The target is the DUF4911 domain-containing protein from Caldisphaera.

Target sequence: MQHKKLYRIYFTEFNDENFENIVKILKDKYNSQVNVIKSNVIDEFRAIELYLDSDSYLGEIKNLITSLTSSQYVRVDFIDTTR

Starting nanobody, numbered sequentially: QVKLEESGGGSVQAGGSLRLSCAASGHTLGLSVMGWFRQVPGKEREGVARILTVLGKAWYADSVRDRFTISQDNAKNTVYLQMNSLKLEDTAIYYCTLVPLGFSRSSGGTIVWGQGTQVTVSS

Backbone model:
């Protein structure tokens, strides 16, 4: 398997069921490994790691998450792990 | 290890303003909750403001809402507390805090405290 591009997705979401649906949508859409981080400090803080094969997904991921959560707090970072 | 250094404390007349700074070293602001607590001698420490640095979302104690603003400068690895319309009851030692959130394992990192900076509000 080739090196993958790491995306880190951060947002607030108070509803656990909606968060689980978002994770499922990401897995289904991108057919890729999805890792989640849970926080004991801020219950609504959600963080997801997603590995994809290019650097072109930032905008579409941010638009997707924004459409799926009721929160205005959404950030997507790209980390190039191939260098 | 993570170290926090506060600055900007001092004395000011009621109604005045001060800006506290907290510079972090040994850790980027990144995935953390940074904030400020304060303590009046003989009382419990109380949370004043905090910010989820990756998203820029802030929370405030009711007693300081609309008077204090927490902000961050990622390039300087620094968090600020702008304190306006200061009151006598704002007199306290102010402590900067950092809680790392982290992706690797658990998010239960130990809270890091600065040494504190004195704020004194006089009439």
């Amino acid at each position: 398997m080739q090196h993958k591009k790491l995306y880190r997705i951060y947002f607030t979401e108070f509803n656990d069921e909606n968060f689980e649906n978002i994770v499922k949508i990401l897995k289904d859409k991108y057919n890729s490994q999805v890792n989640v981080i849970k926080s004991n400090v801020i219950d609504e803080f959600r963080a997801i790691e997603l590995y994809l094969d290019s650097d072109s997904y930032l905008g579409e991921i941010k638009n997707l998450i924004t459409s799926l959560t009721s929160s205005q707090y959404v950030r997507v970072d790209f980390i190039d792990t191939t260098r | 290890q993570v170290k926090l250094e506060e600055s900007g404390g001092g004395s000011v007349q009621a109604g005045g303003s001060l800006r506290l700074s907290c510079a972090a070293s040994g850790h980027t602001l990144g995935l953390s909750v940074m904030g400020w607590f304060r303590q009046v001698p003989g009382k419990e420490r109380e949370g004043v403001a905090r910010i989820l640095t990756v998203l820029g979302k802030a929370w405030y104690a009711d007693s300081v809402r609309d008077r204090f603003t927490i902000s961050q400068d990622n390039a300087k690895n620094t968090v600020y507390l702008q304190m306006n319309s200061l009151k006598l009851e704002d007199t306290a030692i102010y402590y900067c805090t950092l809680v790392p959130l982290g992706f690797s394992r658990s998010s239960g990192g130990t809270i890091v405290w600065g040494q504190g900076t004195q704020v004194t509000v006089s009439s």

All structures and changes in binding described here are computed, not measured.

What happens when the nanobody changes tryptophan 59 to asparagine, phenylalanine 103 to valine and serine 107 to leucine? Trp59 rests on target Ile42, Phe103 on target Arg8, Ile37, Ala47 and Glu49, and Ser107 grazes target Asn40.

Prediction: The calculation strongly disfavors this variant. Of the new residues, only Val103 holds a contact, with target Ile37, and binder Lys57 loses its salt bridge to target Glu44. These losses may add up.

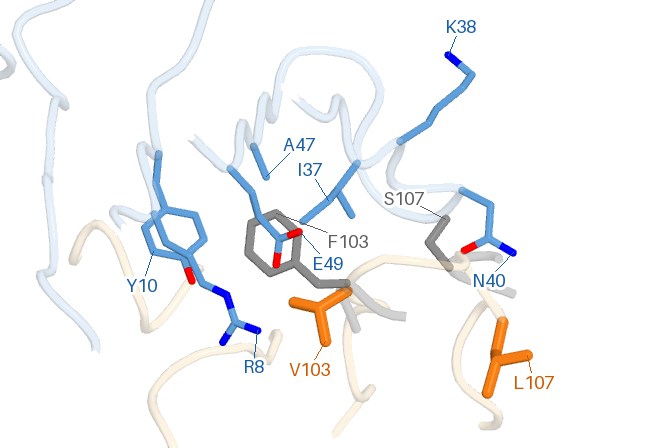
Phenylalanine 103 to valine and serine 107 to leucine (old gray, new orange) near target Ile37 and Asn40 (blue). In every panel, a dashed line is a polar contact in that particular model; some don't hold up in repeat predictions, and the text doesn't count them.

What about glycine 30 to phenylalanine, glycine 56 to aspartate and glycine 108 to aspartate? Only Gly56 reaches the target, brushing Tyr73.

Prediction: This variant is favored and becomes the parent sequence. Phe30 lies against target Tyr10 and Arg75, while the aspartates only skim the surface. The added ring probably helps by covering more of the target's strands, though its effect is not isolated.

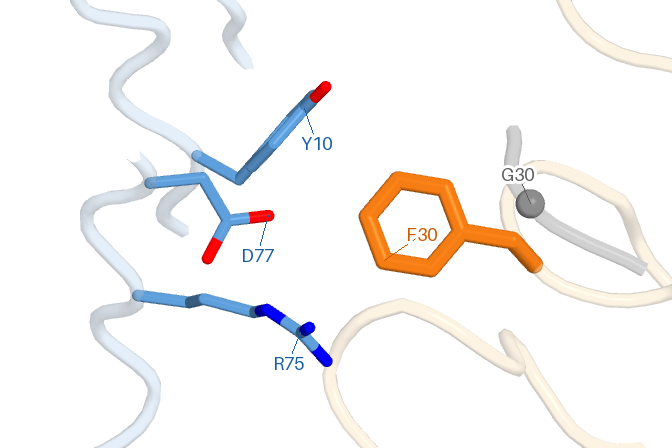
Glycine 30 to phenylalanine beside target Tyr10 and Arg75.

How do leucine 52 to tyrosine, phenylalanine 103 to threonine and aspartate 108 to tryptophan fare? Leu52 contacts target Ile42 and Phe45, and Phe103 now covers target Arg8, Tyr10, Ile37 and Ala47.

Prediction: They are strongly disfavored, and no reliable complex emerges. Tyrosine may be too large for the space leucine fills.

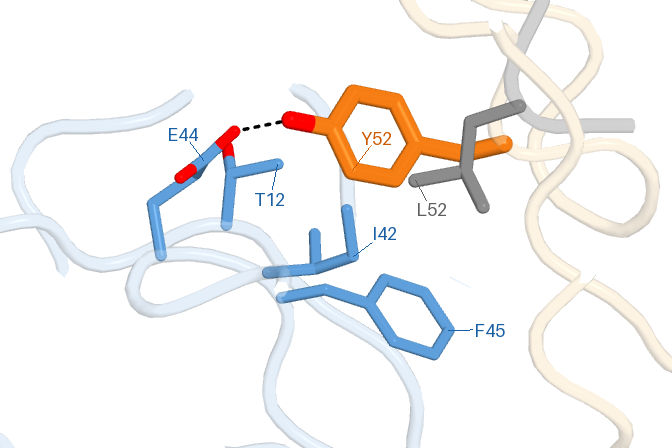
Leucine 52 to tyrosine beside target Ile42 and Phe45.

What follows from lysine 57 to arginine, glycine 102 to alanine and phenylalanine 103 to tyrosine? Lys57 pairs with target Glu44, while the other two touch target Ile37.

Prediction: The calculation disfavors them. Arg57 keeps the salt bridge and Tyr103 hydrogen-bonds to target Arg8 and Tyr10, so the contacts do not explain the result.

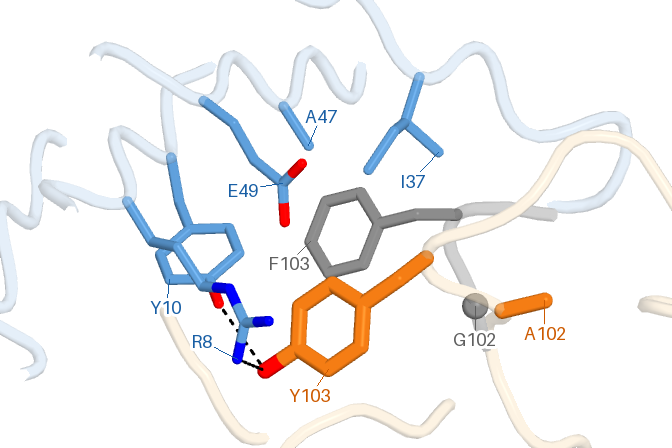
Phenylalanine 103 to tyrosine and glycine 102 to alanine near target Arg8, Tyr10 and Ile37.

What about valine 54 to isoleucine, valine 99 to alanine and leucine 101 to glycine? Val54 makes a backbone hydrogen bond with target Arg75, Val99 meets target Val41, and Leu101 spans target Val41 and Phe45.

Prediction: The variant is strongly disfavored. The hydrogen bond disappears, Ala99 loses contact and Gly101 hardly reaches the target. The shorter side chains likely leave a hydrophobic patch uncovered.

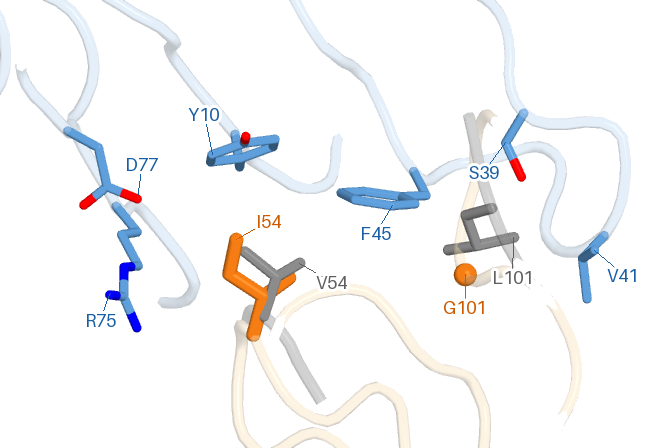
Valine 54 to isoleucine and leucine 101 to glycine near target Val41, Phe45 and Arg75.

What comes of leucine 52 to phenylalanine, leucine 55 to phenylalanine, aspartate 56 to glycine and phenylalanine 103 to asparagine? Leu55, in CDR2, nestles among target Tyr10, Phe11, Phe45, Tyr73, Val74 and Arg75.

Prediction: The calculation heavily disfavors this set and cannot place the nanobody reliably. Two new rings may crowd target Phe45.

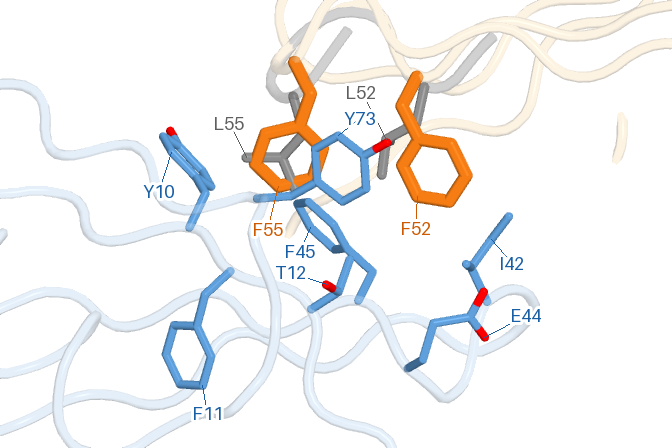
Leucines 52 and 55 to phenylalanine near target Tyr10, Ile42 and Phe45.

How do leucine 31 to asparagine, valine 33 to alanine, leucine 55 to phenylalanine and leucine 101 to phenylalanine fare? All three leucines touch target Phe45, and Val33 sits on target Val41 and Ile42.

Prediction: They are strongly disfavored, with the pose uncertain. Reduced hydrophobic surface in CDR1 may contribute.

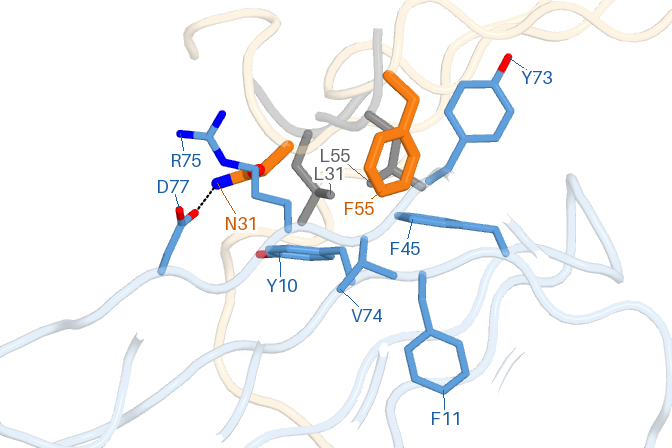
Leucine 55 to phenylalanine and leucine 31 to asparagine near target Tyr10 and Phe45.

What about leucine 31 to tyrosine, leucine 55 to glutamine, phenylalanine 103 to tryptophan and serine 107 to alanine? Both leucines lean on target Tyr10 and Phe45.

Prediction: Strongly disfavored, this variant yields no dependable structure. Polar glutamine is plausibly a poor match for the aromatic surroundings of position 55.

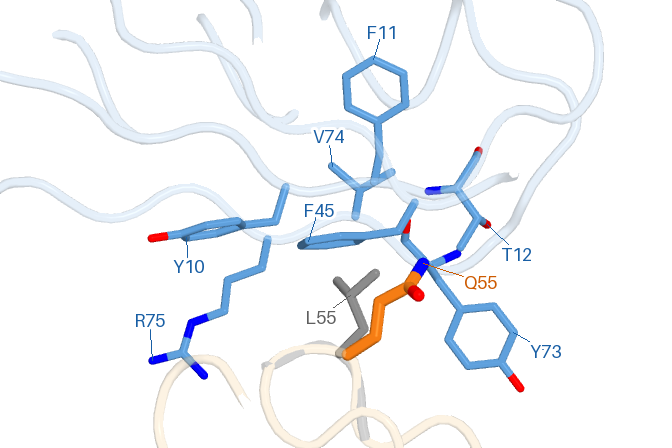
Leucine 55 to glutamine, overlaid on the parent's pose, near target Tyr10, Phe45 and Tyr73.

What happens with leucine 52 to asparagine, leucine 55 to isoleucine, phenylalanine 103 to proline and serine 107 to glycine? The leucines share target Phe45, while Ser107 has no lasting contact.

Prediction: The calculation strongly disfavors them, leaving the binding mode unresolved. Asparagine may weaken hydrophobic packing, and proline could reshape CDR3.

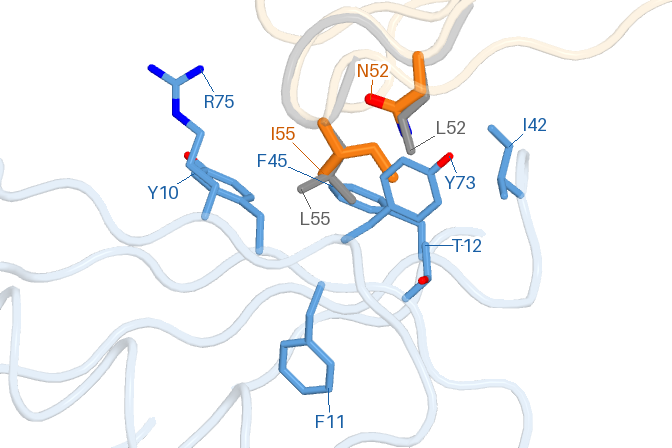
Leucine 55 to isoleucine and leucine 52 to asparagine, overlaid on the parent's pose, near target Ile42 and Phe45.

What follows from leucine 52 to isoleucine, leucine 101 to arginine and serine 107 to threonine? These leucines cover target Val41, Ile42 and Phe45.

Prediction: The substitutions are heavily disfavored, and no trustworthy pose results. Arginine's charge probably suits this nonpolar patch badly, and isoleucine's branching may also interfere.

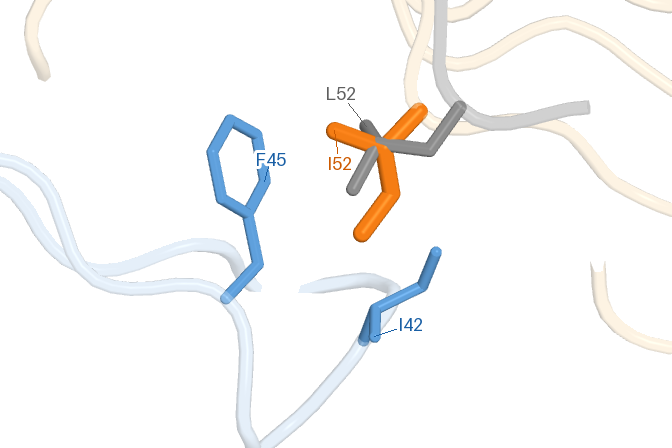
Leucine 52 to isoleucine beside target Ile42 and Phe45.

What about leucine 31 to lysine, leucine 55 to phenylalanine and glycine 102 to asparagine? Both leucines contact target Tyr10 and Phe45, and Gly102 brushes target Ile37.

Prediction: This variant is disfavored. Phe55 retains leucine's partners, but Lys31 makes no stable contact and binder Phe30 shifts from target Tyr10 and Arg75 to Arg8. Disturbed CDR1 packing seems the likeliest cause.

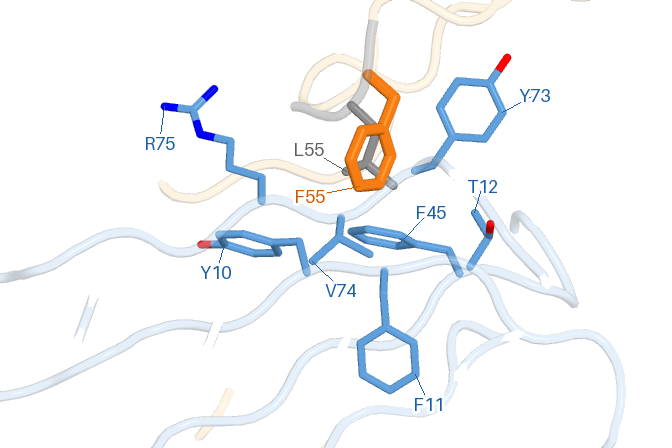
Leucine 55 to phenylalanine among target Tyr10, Phe45 and Tyr73.

How do phenylalanine 30 to histidine, arginine 50 to tyrosine and tryptophan 59 to phenylalanine fare? Phe30 covers target Tyr10 and Arg75, while Trp59 and, faintly, Arg50 touch target Ile42.

Prediction: The calculation strongly disfavors them. His30 trades its packing for a hydrogen bond to target Asp77, Phe59 keeps target Ile42, and binder Leu31 loses target Phe45. These changes do not fully explain so large a drop.

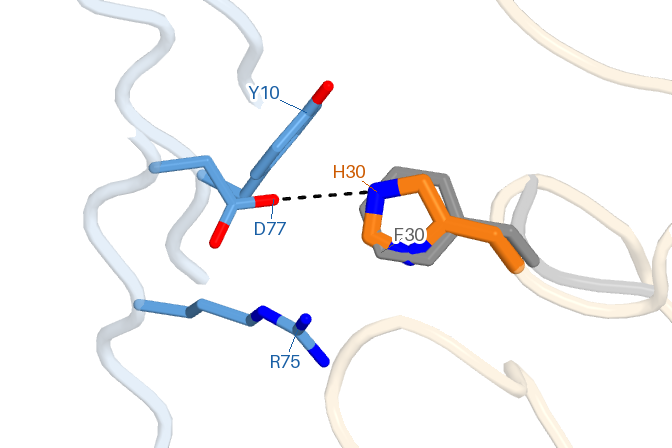
Phenylalanine 30 to histidine near target Tyr10, Arg75 and Asp77.

What comes of phenylalanine 30 to lysine, phenylalanine 103 to isoleucine and serine 107 to arginine? Both rings touch target Tyr10.

Prediction: The calculation is about neutral, so the parent sequence stays. Lys30 forms a salt bridge with target Asp77 but lies near the like-charged target Arg75. Neither Ile103 nor Arg107 holds a contact, suggesting that the ring at 103 is dispensable here.

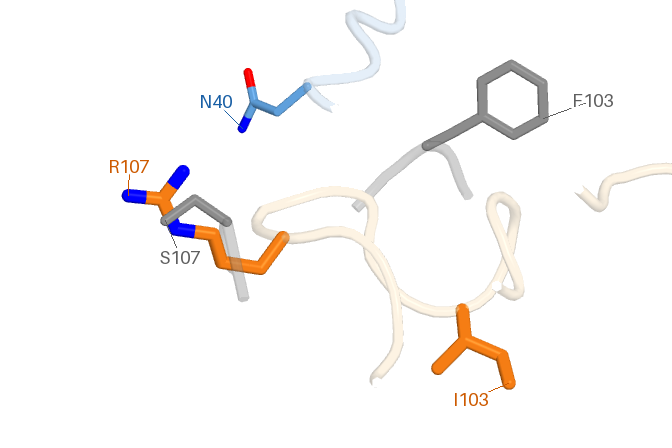
Phenylalanine 103 to isoleucine and serine 107 to arginine near target Asn40, with the parent overlaid on the new pose.

What about phenylalanine 30 to tyrosine, leucine 31 to methionine, leucine 55 to isoleucine and aspartate 56 to phenylalanine? The first three meet target Tyr10, and Asp56 grazes target Tyr73.

Prediction: The set is strongly disfavored. Tyr30 adds hydrogen bonds to target Tyr10 and Asp77, but Ile55 keeps only target Tyr10 and Tyr73. The lost packing may outweigh the new bonds.

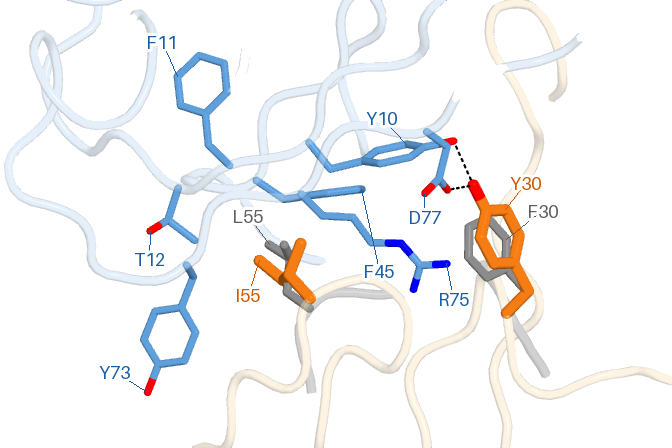
Leucine 55 to isoleucine and phenylalanine 30 to tyrosine near target Tyr10, Tyr73 and Asp77.

What happens with leucine 52 to arginine, valine 54 to phenylalanine and lysine 57 to leucine? Leu52 and Val54 touch target Phe45, and Lys57 pairs with target Glu44.

Prediction: The calculation heavily disfavors this variant and finds no convincing complex. Leucine cannot form the salt bridge, and arginine probably brings charge into a nonpolar site.

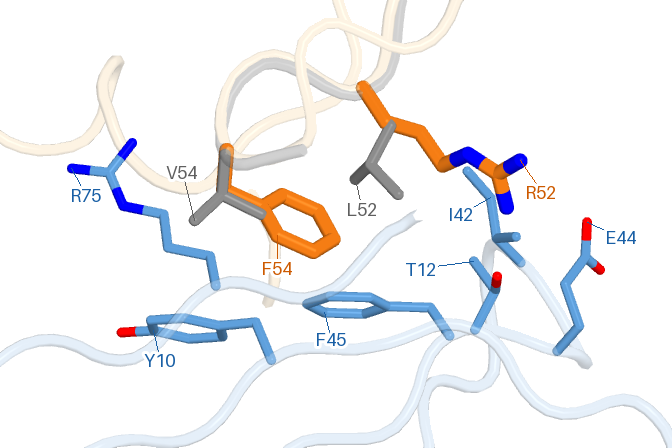
Valine 54 to phenylalanine and leucine 52 to arginine, overlaid on the parent's pose, near target Ile42, Phe45 and Arg75.

How do arginine 50 to valine, leucine 52 to tryptophan and valine 54 to leucine fare? Arg50 and Leu52 adjoin target Ile42, and Val54 rests on target Tyr10 and Phe45.

Prediction: They are strongly disfavored, and the nanobody's placement is uncertain. Extra bulk at 52 and 54 may keep CDR2 from seating.

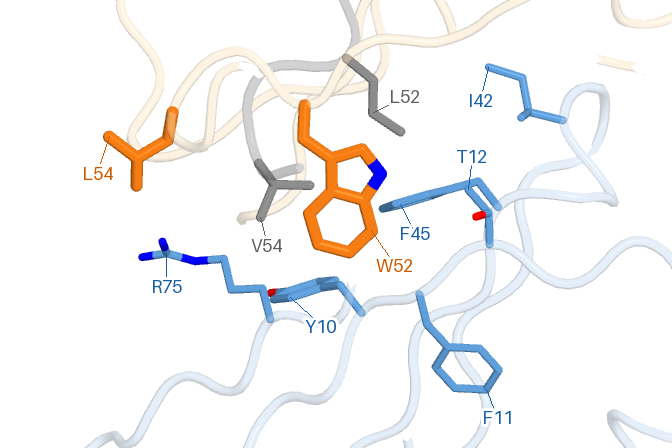
Leucine 52 to tryptophan and valine 54 to leucine near target Tyr10, Ile42 and Phe45.

What about leucine 52 to tyrosine, valine 54 to phenylalanine, leucine 55 to phenylalanine and aspartate 56 to glutamine? The first three cluster around target Phe45.

Prediction: The calculation strongly disfavors them, giving no reliable pose. Three rings likely overfill this space.

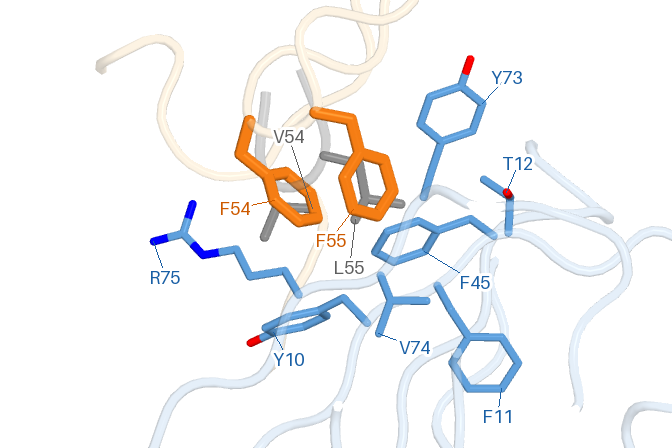
Leucine 55 and valine 54 to phenylalanine near target Tyr10, Phe45 and Arg75.

What follows from valine 33 to tryptophan, leucine 52 to valine and phenylalanine 103 to tryptophan? Val33 and Leu52 share target Ile42, and Phe103 lies over target Arg8 and Ile37.

Prediction: This variant is heavily disfavored, with its interface unresolved. Trp33 may collide with the target loop, while Val52 may fall short of it.

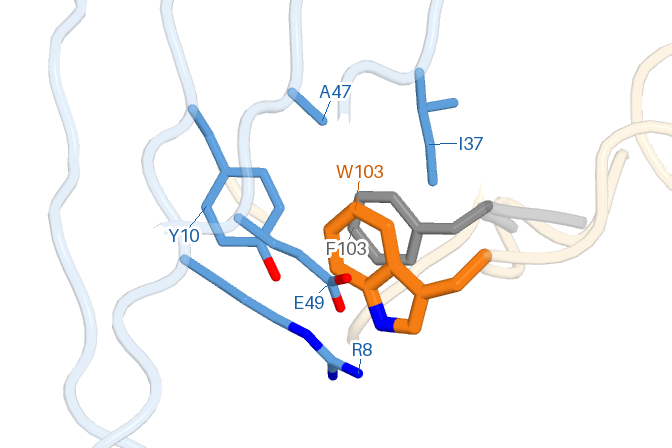
Phenylalanine 103 to tryptophan near target Arg8, Tyr10 and Ile37.

What comes of aspartate 56 to phenylalanine, glycine 102 to serine, phenylalanine 103 to aspartate and serine 107 to arginine? Asp56 grazes target Tyr73, Gly102 brushes target Ile37, and Phe103 covers target Arg8, Tyr10, Ile37 and Ala47.

Prediction: The calculation favors this variant, which becomes the parent sequence. Ser102 hydrogen-bonds to the backbone of target Lys38. Phe56 skims target Tyr73 and Arg75, Asp103 just reaches target Ile37, and Arg107 has no stable partner. The new bond may anchor CDR3, but no substitution can be credited alone.

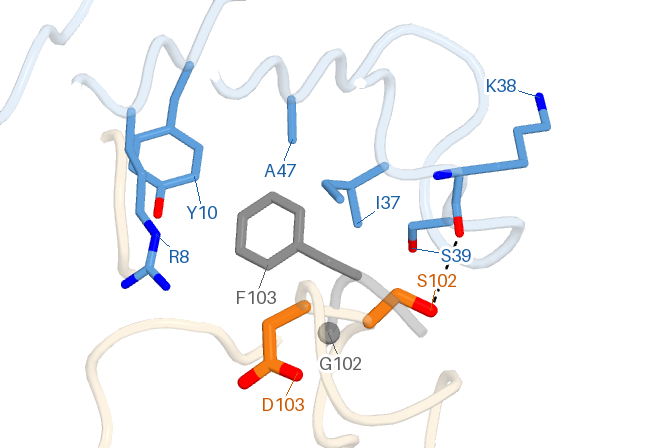
Phenylalanine 103 to aspartate and glycine 102 to serine near target Ile37, Lys38 and Ser39.

This variant is the best overall in predicted binding, differing from the start by Phe30, Phe56, Ser102, Asp103, Arg107 and Asp108.

Final sequence: QVKLEESGGGSVQAGGSLRLSCAASGHTLFLSVMGWFRQVPGKEREGVARILTVLFKAWYADSVRDRFTISQDNAKNTVYLQMNSLKLEDTAIYYCTLVPLSDSRSRDGTIVWGQGTQVTVSS

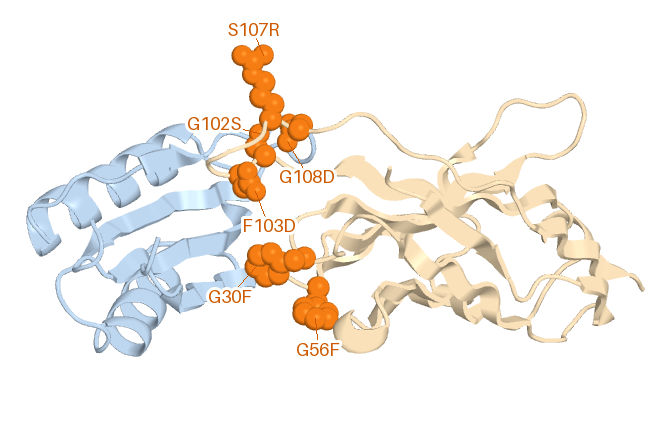
The final complex, with the target pale blue, the nanobody pale orange and the substituted side chains as orange spheres.

The predictions favor a binder that covers target Tyr10, Val41, Ile42 and Phe45 with closely fitting aliphatic side chains: leucine at 31, 52, 55 and 101, and valine at 33, 54 and 99. Around this core, the favored design sets Phe30 against target Tyr10 and Arg75, Trp59 against target Ile42, and a positive Lys57 opposite target Glu44. In CDR3, polar Ser102 and Asp108 hydrogen-bond to the target loop from Lys38 to Asn40. Position 103 can do without a ring, at least in variants that also carry Arg107.

The predictions argue against adding bulk, charge or polarity to the aliphatic core, and against trimming it. Every variant that replaces binder Leu52 or Leu55 is disfavored, even with isoleucine, although each carries other substitutions too.